Engineer: The target is a MucR family transcriptional regulator from Rhodobacterales: MSGTGAGDGSGRGLRPRPAVPVETSVTPDYIICLETGRKLVLLRRHLRERLNLTPEEYRRKWGLPPEYPMAAPNYARKRAQIYP

The starting binder is a nanobody, numbered sequentially: EVQLVESGGGTVQPGGSLRLSCEVSGTISEIILMGWDRQAPGKQRELVATISDVDITDYADSVKGRFAISRDKDKNTVYLEMNNLKPEDTAVYYCDVYYYLDDSDFATISWGQGTQVTVSS

The two are predicted to dock like this:
């Protein structure tokens, strides 16, 4: 019921308020989870372990583009240099 | 919860050497990567060297052959040996560590407060 065009009856909106503005949630060194407000290097693992969400479900929930990162950009770059 | 203690910075003449140390302490489940970044006045912070938990290393092109990163697994300490120092190496050097804080649920990064390296010409 709660997912069918009406975010009213259960007290949930279609666009819940994020923990921080989306545009400030990604920095080179960390991502702030919009659900929990946690500063993280590895968002994908946090979503799975704490929230039972896939990256796609998370991006859809918050209206995020497909390129929205699941790991902090600087970490991803450093890891790629070590494991090309 | 996690503390990084940096040492070894200072002022040297061109061609000189310094050894930076960074000891990591606190409640850590697992270290993923360690390394050194630097920031010169008015510049963006740049990567200097990285070492993995299996001792695979990488260096910025500007320091290859002059700098060597290493670590002591028993002490959770990372080192940066800097040789043949040049004025362009002048910067605040930051140790960084990527780690899991608890049951591998939260991966994060911490930095030291930085140590100044000055190569005067």
């Amino acid at each position: 019921m709660s997912g069918t065009g009406a975010g009213d009856g259960s007290g949930r909106g279609l666009r819940p308020r994020p923990a921080v503005p989306v545009e400030t949630s990604v920095t080179p060194d960390y991502i702030i989870c919009l659900e929990t407000g946690r500063k993280l290097v590895l968002l994908r693992r946090h979503l799975r372990e704490r929230l039972n969400l896939t990256p796609e479900e998370y991006r859809r929930k918050w209206g995020l583009p497909p390129e929205y990162p699941m790991a902090a950009p600087n970490y991803a770059r450093k890891r790629a240099q070590i494991y090309p | 919860e996690v503390q990084l203690v940096e040492s070894g910075g200072g002022t040297v003449q061109p061609g000189g050497s310094l050894r930076l140390s960074c000891e990591v302490s606190g409640t850590i489940s697992e270290i993923i990567l360690m390394g050194w970044d630097r920031q010169a006045p008015g510049k963006q912070r740049e990567l200097v060297a990285t070492i993995s938990d299996v001792d695979i290393t990488d260096y910025a092109d500007s320091v290859k052959g002059r700098f060597a990163i290493s670590r002591d697994k028993d002490k959770n300490t990372v080192y940066l040996e800097m040789n043949n120092l040049k004025p362009e190496d002048t910067a605040v050097y930051y140790c960084d560590v990527y780690y899991y804080l608890d049951d591998s649920d939260f991966a994060t990064i911490s930095w030291g407060q930085g140590t100044q390296v000055t190569v005067s010409s």

Analyst: All structures and binding effects discussed here are computed, and none are measured.

Engineer: The first design combines L33D, Y98E and F106Y. Binder L33 in CDR1 touches target Y75. In CDR3, Y98 contacts target V41, Y75 and K78, and F106 contacts R38, L40, H46 and R50. Is it worth pursuing?

Analyst: No, it's predicted to bind worse. The pose shifts: D33 pairs with target R45 but nears the like-charged E49, E98 hydrogen-bonds to the V41 and L42 backbone, and Y106 moves to Y30 and K39. These contacts apparently don't replace those lost.

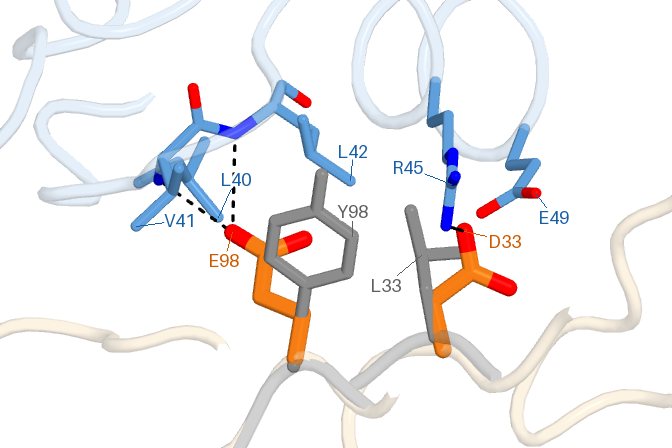
Y98E and L33D near target V41, L42, R45 and E49, with the old binder overlaid on the new pose (old side chains gray, new orange, target blue). The close-ups each come from a single predicted structure, whose polar contacts are dashed; the discussion ignores those that don't recur across predictions.

Engineer: S52 in CDR2 rests against target I82. Is S52P harmful or helpful?

Analyst: Very harmful in the prediction, with no reliable pose. Proline restricts the backbone and lacks an amide hydrogen, so it may distort the loop.

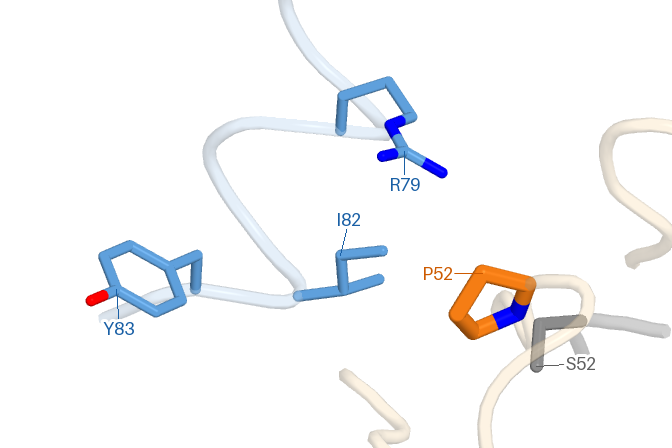
S52P near target R79, I82 and Y83.

Engineer: Do L33F, Y98F and S104T improve or worsen binding? L33 and Y98 share target Y75, Y98 hydrogen-bonds to K78, and S104 in CDR3 hydrogen-bonds to R45.

Analyst: They greatly worsen predicted binding, leaving the placement uncertain. Phenylalanine lacks the hydroxyl of Y98, but any of the three could be responsible.

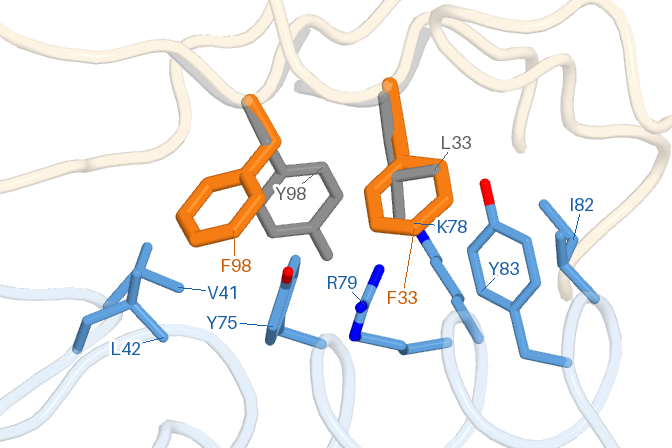
Y98F and L33F overlaid on the earlier pose, near target V41, Y75 and K78.

Engineer: Would L33Y, V54L and I109L compromise the hold? L33 meets target Y75, V54 in CDR2 grazes Y83, and I109 in CDR3 contacts V41.

Analyst: Yes, probably severely, as no convincing complex emerges. A ring at binder position 33 may crowd the target helix, though that mutation isn't isolated.

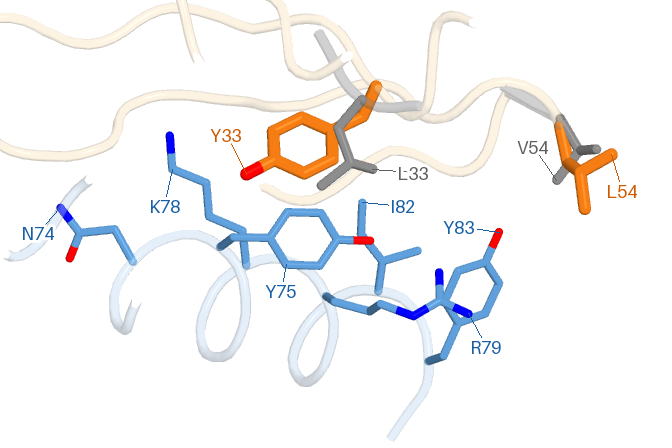
L33Y and V54L overlaid on the earlier pose, near target Y75, K78 and Y83.

Engineer: T50 in CDR2 lies against target I82. Is T50E likely to be harmful?

Analyst: Yes, likely very harmful, with no dependable pose. Glutamate would put a longer, charged group against a hydrophobic side chain, where shedding water is costly.

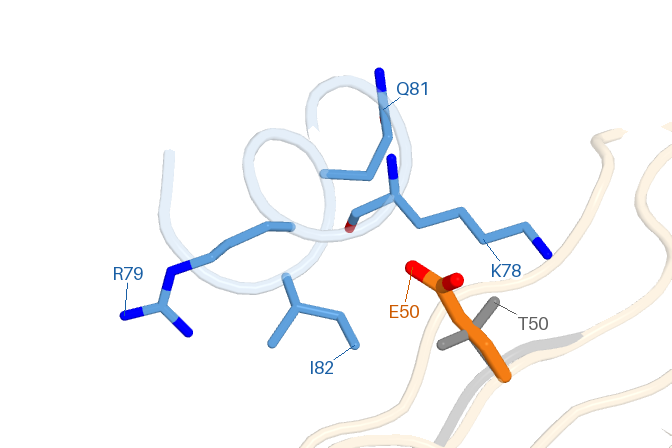
T50E overlaid on the earlier pose, near target K78, Q81 and I82.

Engineer: D58 in CDR2 only brushes target Q81 and I82. Is D58E worth pursuing?

Analyst: No, predicted binding is weaker. E58 reaches far enough to pack on Q81, so the contacts don't explain the loss.

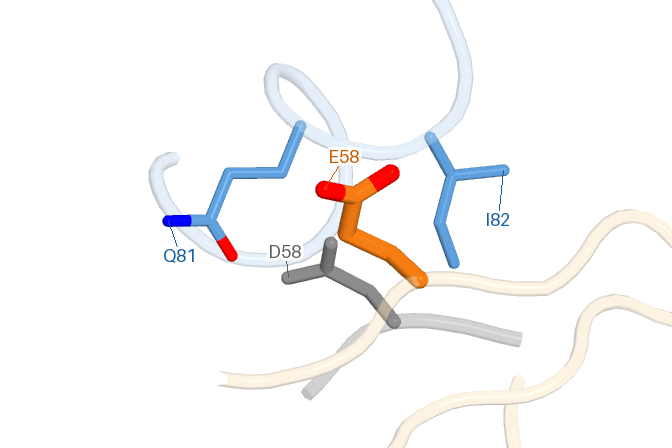
D58E beside target Q81 and I82.

Engineer: Are L33Q, T50E and F106D harmful or helpful together? The old residues contact target Y75, I82 and the patch around L40, respectively.

Analyst: Strongly harmful in the model, which finds no credible placement. T50E does that alone, so we learn little about the other two.

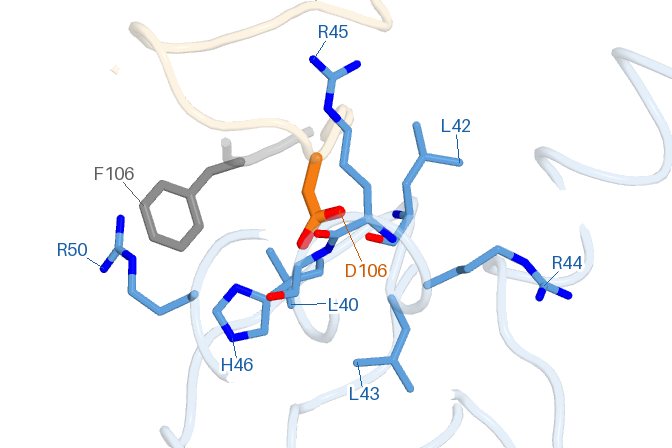
F106D overlaid on the earlier pose, near target L40, H46 and R50.

Engineer: Can you tell me whether Y98H improves or worsens binding? The tyrosine touches target V41 and Y75 and hydrogen-bonds to K78.

Analyst: It sharply worsens predicted binding, and no pose is trustworthy. Histidine is shorter and more polar, so it probably can't span the target's strand region and helix as tyrosine does.

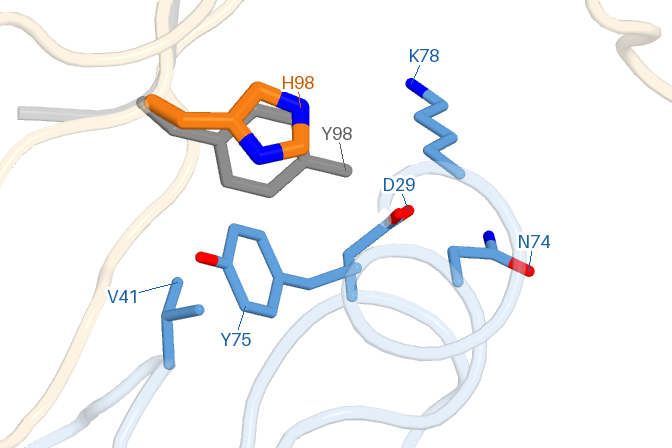
Y98H overlaid on the earlier pose, near target V41, Y75 and K78.

Engineer: Would I32M, L33F and F106Q compromise the hold? The two CDR1 residues lean on target Y75, and F106 on L40 and its neighbors.

Analyst: Yes, a large loss is expected, without a well-defined pose. An aromatic at position 33 is again a suspect, but again has company.

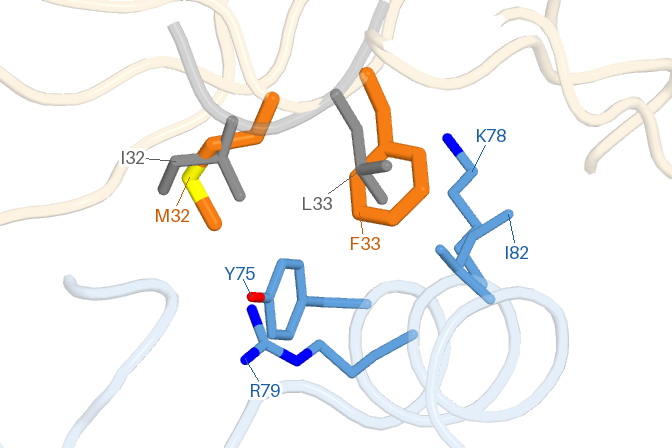
L33F and I32M near target Y75, K78 and R79.

Engineer: D96 in CDR3 forms a salt bridge with target K78. Is D96L likely to be harmful?

Analyst: Yes, likely very harmful, and the modelled placement becomes unreliable. Leucine can't pair with lysine's charge, which suggests the bridge is an anchor.

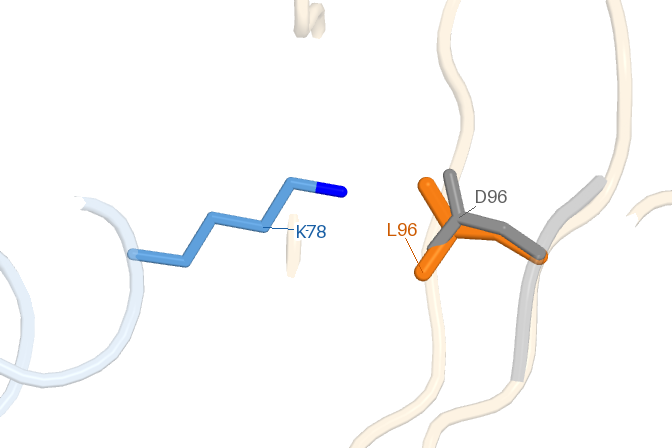
D96L overlaid on the earlier pose, beside target K78.

Engineer: Back to D58 and its light contact with target Q81 and I82. Is D58H worth pursuing?

Analyst: Yes, it's predicted to bind better and becomes the baseline. H58 packs on Q81. Since glutamate does too, the gain may come from adding a ring or removing the negative charge.

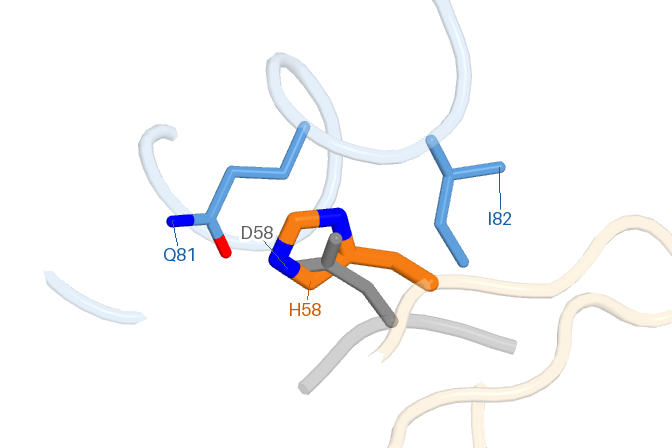
D58H beside target Q81 and I82.

Engineer: Are S52A, D53E and D105G harmful or helpful? In this baseline, S52 hydrogen-bonds to target Y83 and D53 skims it. D105 in CDR3 contacts H46 and E49 and salt-bridges R50.

Analyst: Neither; the prediction is roughly neutral, so the baseline stays. A52 packs on I82 and Y83, E53 has no lasting contact, and G105 only grazes R45 and E49. The R50 bridge may be dispensable, or its loss offset.

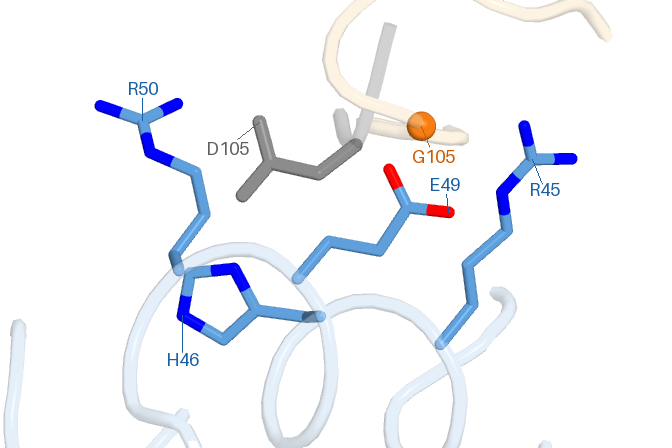
D105G near target R45, H46, E49 and R50.

Engineer: With H58 present, does Y98H improve or worsen binding? Y98 still touches target V41, Y75 and K78.

Analyst: It again worsens predicted binding greatly, with no reliable pose. The gain in CDR2 apparently can't compensate for losing this tyrosine.

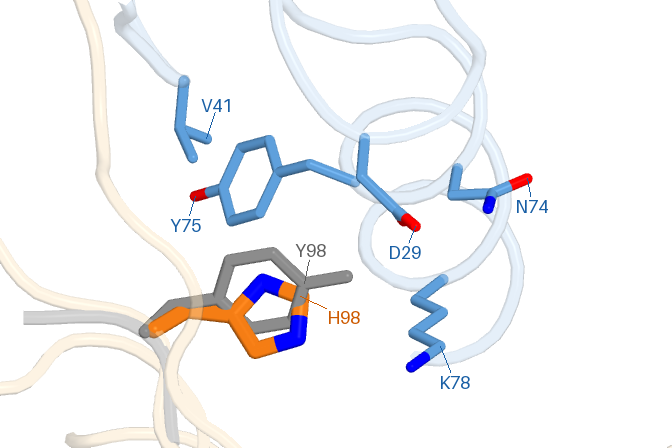
Y98H overlaid on the baseline pose, near target V41, Y75 and K78.

Engineer: Would S52A, F106T and T108L compromise the hold? S52 hydrogen-bonds to target Y83, F106 now rests on R38 and L40, and T108 in CDR3 brushes V41.

Analyst: Unlikely; the hold would probably tighten considerably, and this becomes the baseline. A52 packs on Y83, T106 hydrogen-bonds to R38 while keeping L40, and L108 lightly touches K39 and V41. Binder E30 in CDR1 also gains a salt bridge with target R45. The added polar contacts may help, but no single mutation can take the credit.

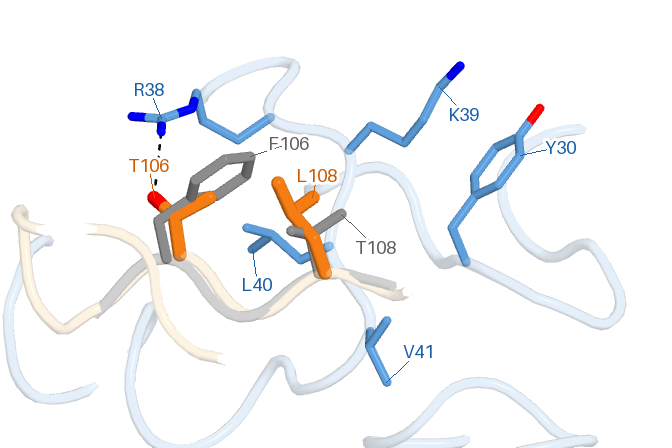
F106T and T108L near target R38, K39, L40 and V41.

Engineer: Is T106Y likely to be harmful, given threonine's contacts with target R38 and L40?

Analyst: No, likely neutral, so T106 stays. Y106 keeps both contacts and adds packing on R38. Having a hydroxyl may matter more here than size.

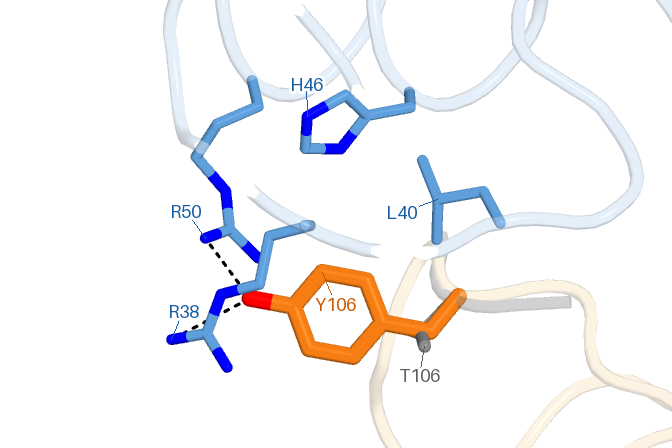
T106Y near target R38, L40, H46 and R50.

Engineer: Is a design with T57V, Y98T and D105N worth pursuing? T57 in CDR2 grazes target I82, Y98 contacts V41, Y75 and K78, and D105 contacts R45, H46 and R50.

Analyst: No, it's predicted to bind far worse, with no credible pose. Losing the tyrosine is the likeliest cause, given Y98H and the earlier neutral design lacking D105.

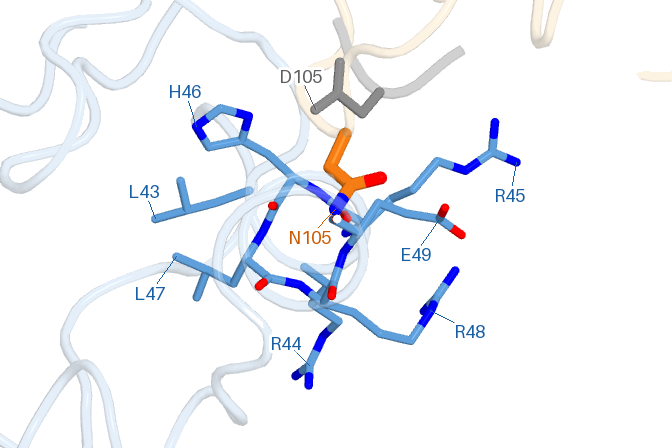
D105N overlaid on the baseline pose, near target R45, H46 and E49.

Engineer: Are E30S, H58Y and I109V harmful or helpful? E30 pairs with target R45, H58 contacts Q81 and I82, and I109 contacts V41.

Analyst: Harmful, according to the prediction. Y58 and V109 keep their partners, while S30 has no stable contact. That points to the lost salt bridge without proving it.

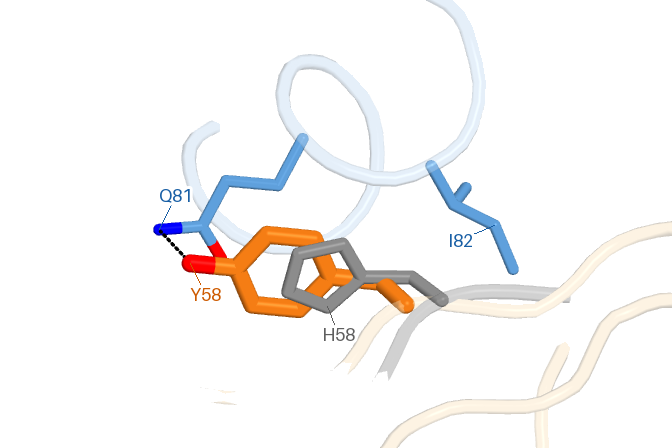
H58Y beside target Q81 and I82.

Engineer: Do I32L, I56R and S104G improve or worsen binding? I32 touches target Y75, I56 in CDR2 covers I82 and Y83, and the S104 backbone hydrogen-bonds to R45.

Analyst: They improve predicted binding and are carried forward. All three keep those contacts, and binder L33 now also packs on target K78. Arginine's long aliphatic stem may stand in for isoleucine, but the source of the gain is unclear.

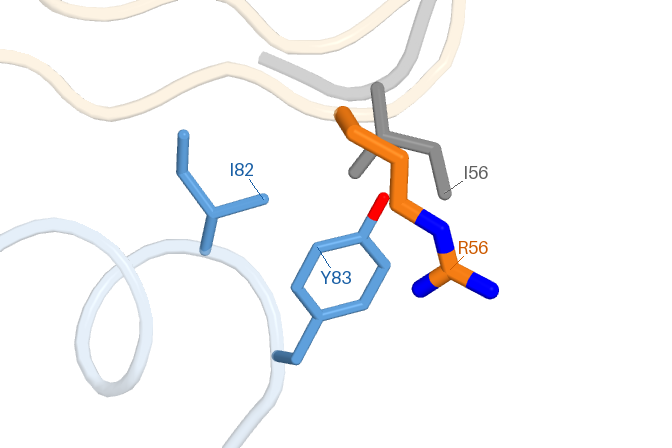
I56R beside target I82 and Y83.

Engineer: Which design is best overall?

Analyst: This last one, carrying I32L, S52A, I56R, D58H, S104G, F106T and T108L. It has a confidently modelled interface and far better predicted binding than the start: EVQLVESGGGTVQPGGSLRLSCEVSGTISEILLMGWDRQAPGKQRELVATIADVDRTHYADSVKGRFAISRDKDKNTVYLEMNNLKPEDTAVYYCDVYYYLDDGDTALISWGQGTQVTVSS

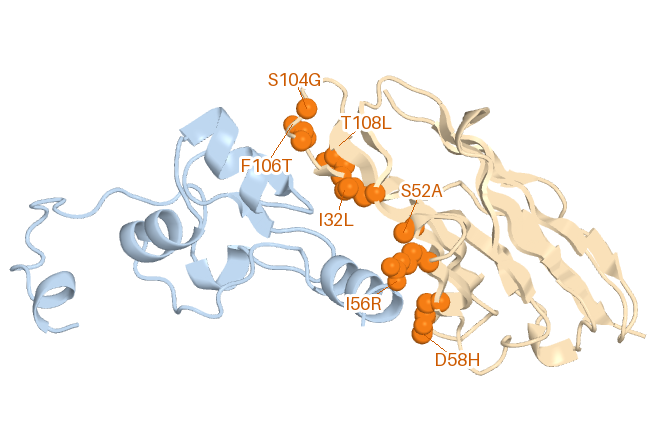
The final complex, with the target pale blue, the binder pale orange and the mutated side chains as orange spheres.

Engineer: What does this target want from a binder?

Analyst: The predictions favor binder Y98 spanning target V41, Y75 and K78, with D96 pairing with K78. Leucines at 32 and 33 cover target Y75. Around target I82 and Y83, they favor small, uncharged residues at binder 50 and 52 and an aliphatic stretch at 56, with histidine at 58 against Q81.

The target's basic residues appear to suit polar partners: binder E30 for R45, D103 and D105 for R50, and threonine or tyrosine at 106 for R38. Binder A107 pairs backbone to backbone with target V41, which I109 also packs against, though support for these positions comes mostly from modelled contacts and combined mutations.

The predictions argue against replacing binder Y98 or D96, glutamate at 50 or 58, proline at 52 and, less certainly, aromatics at 33.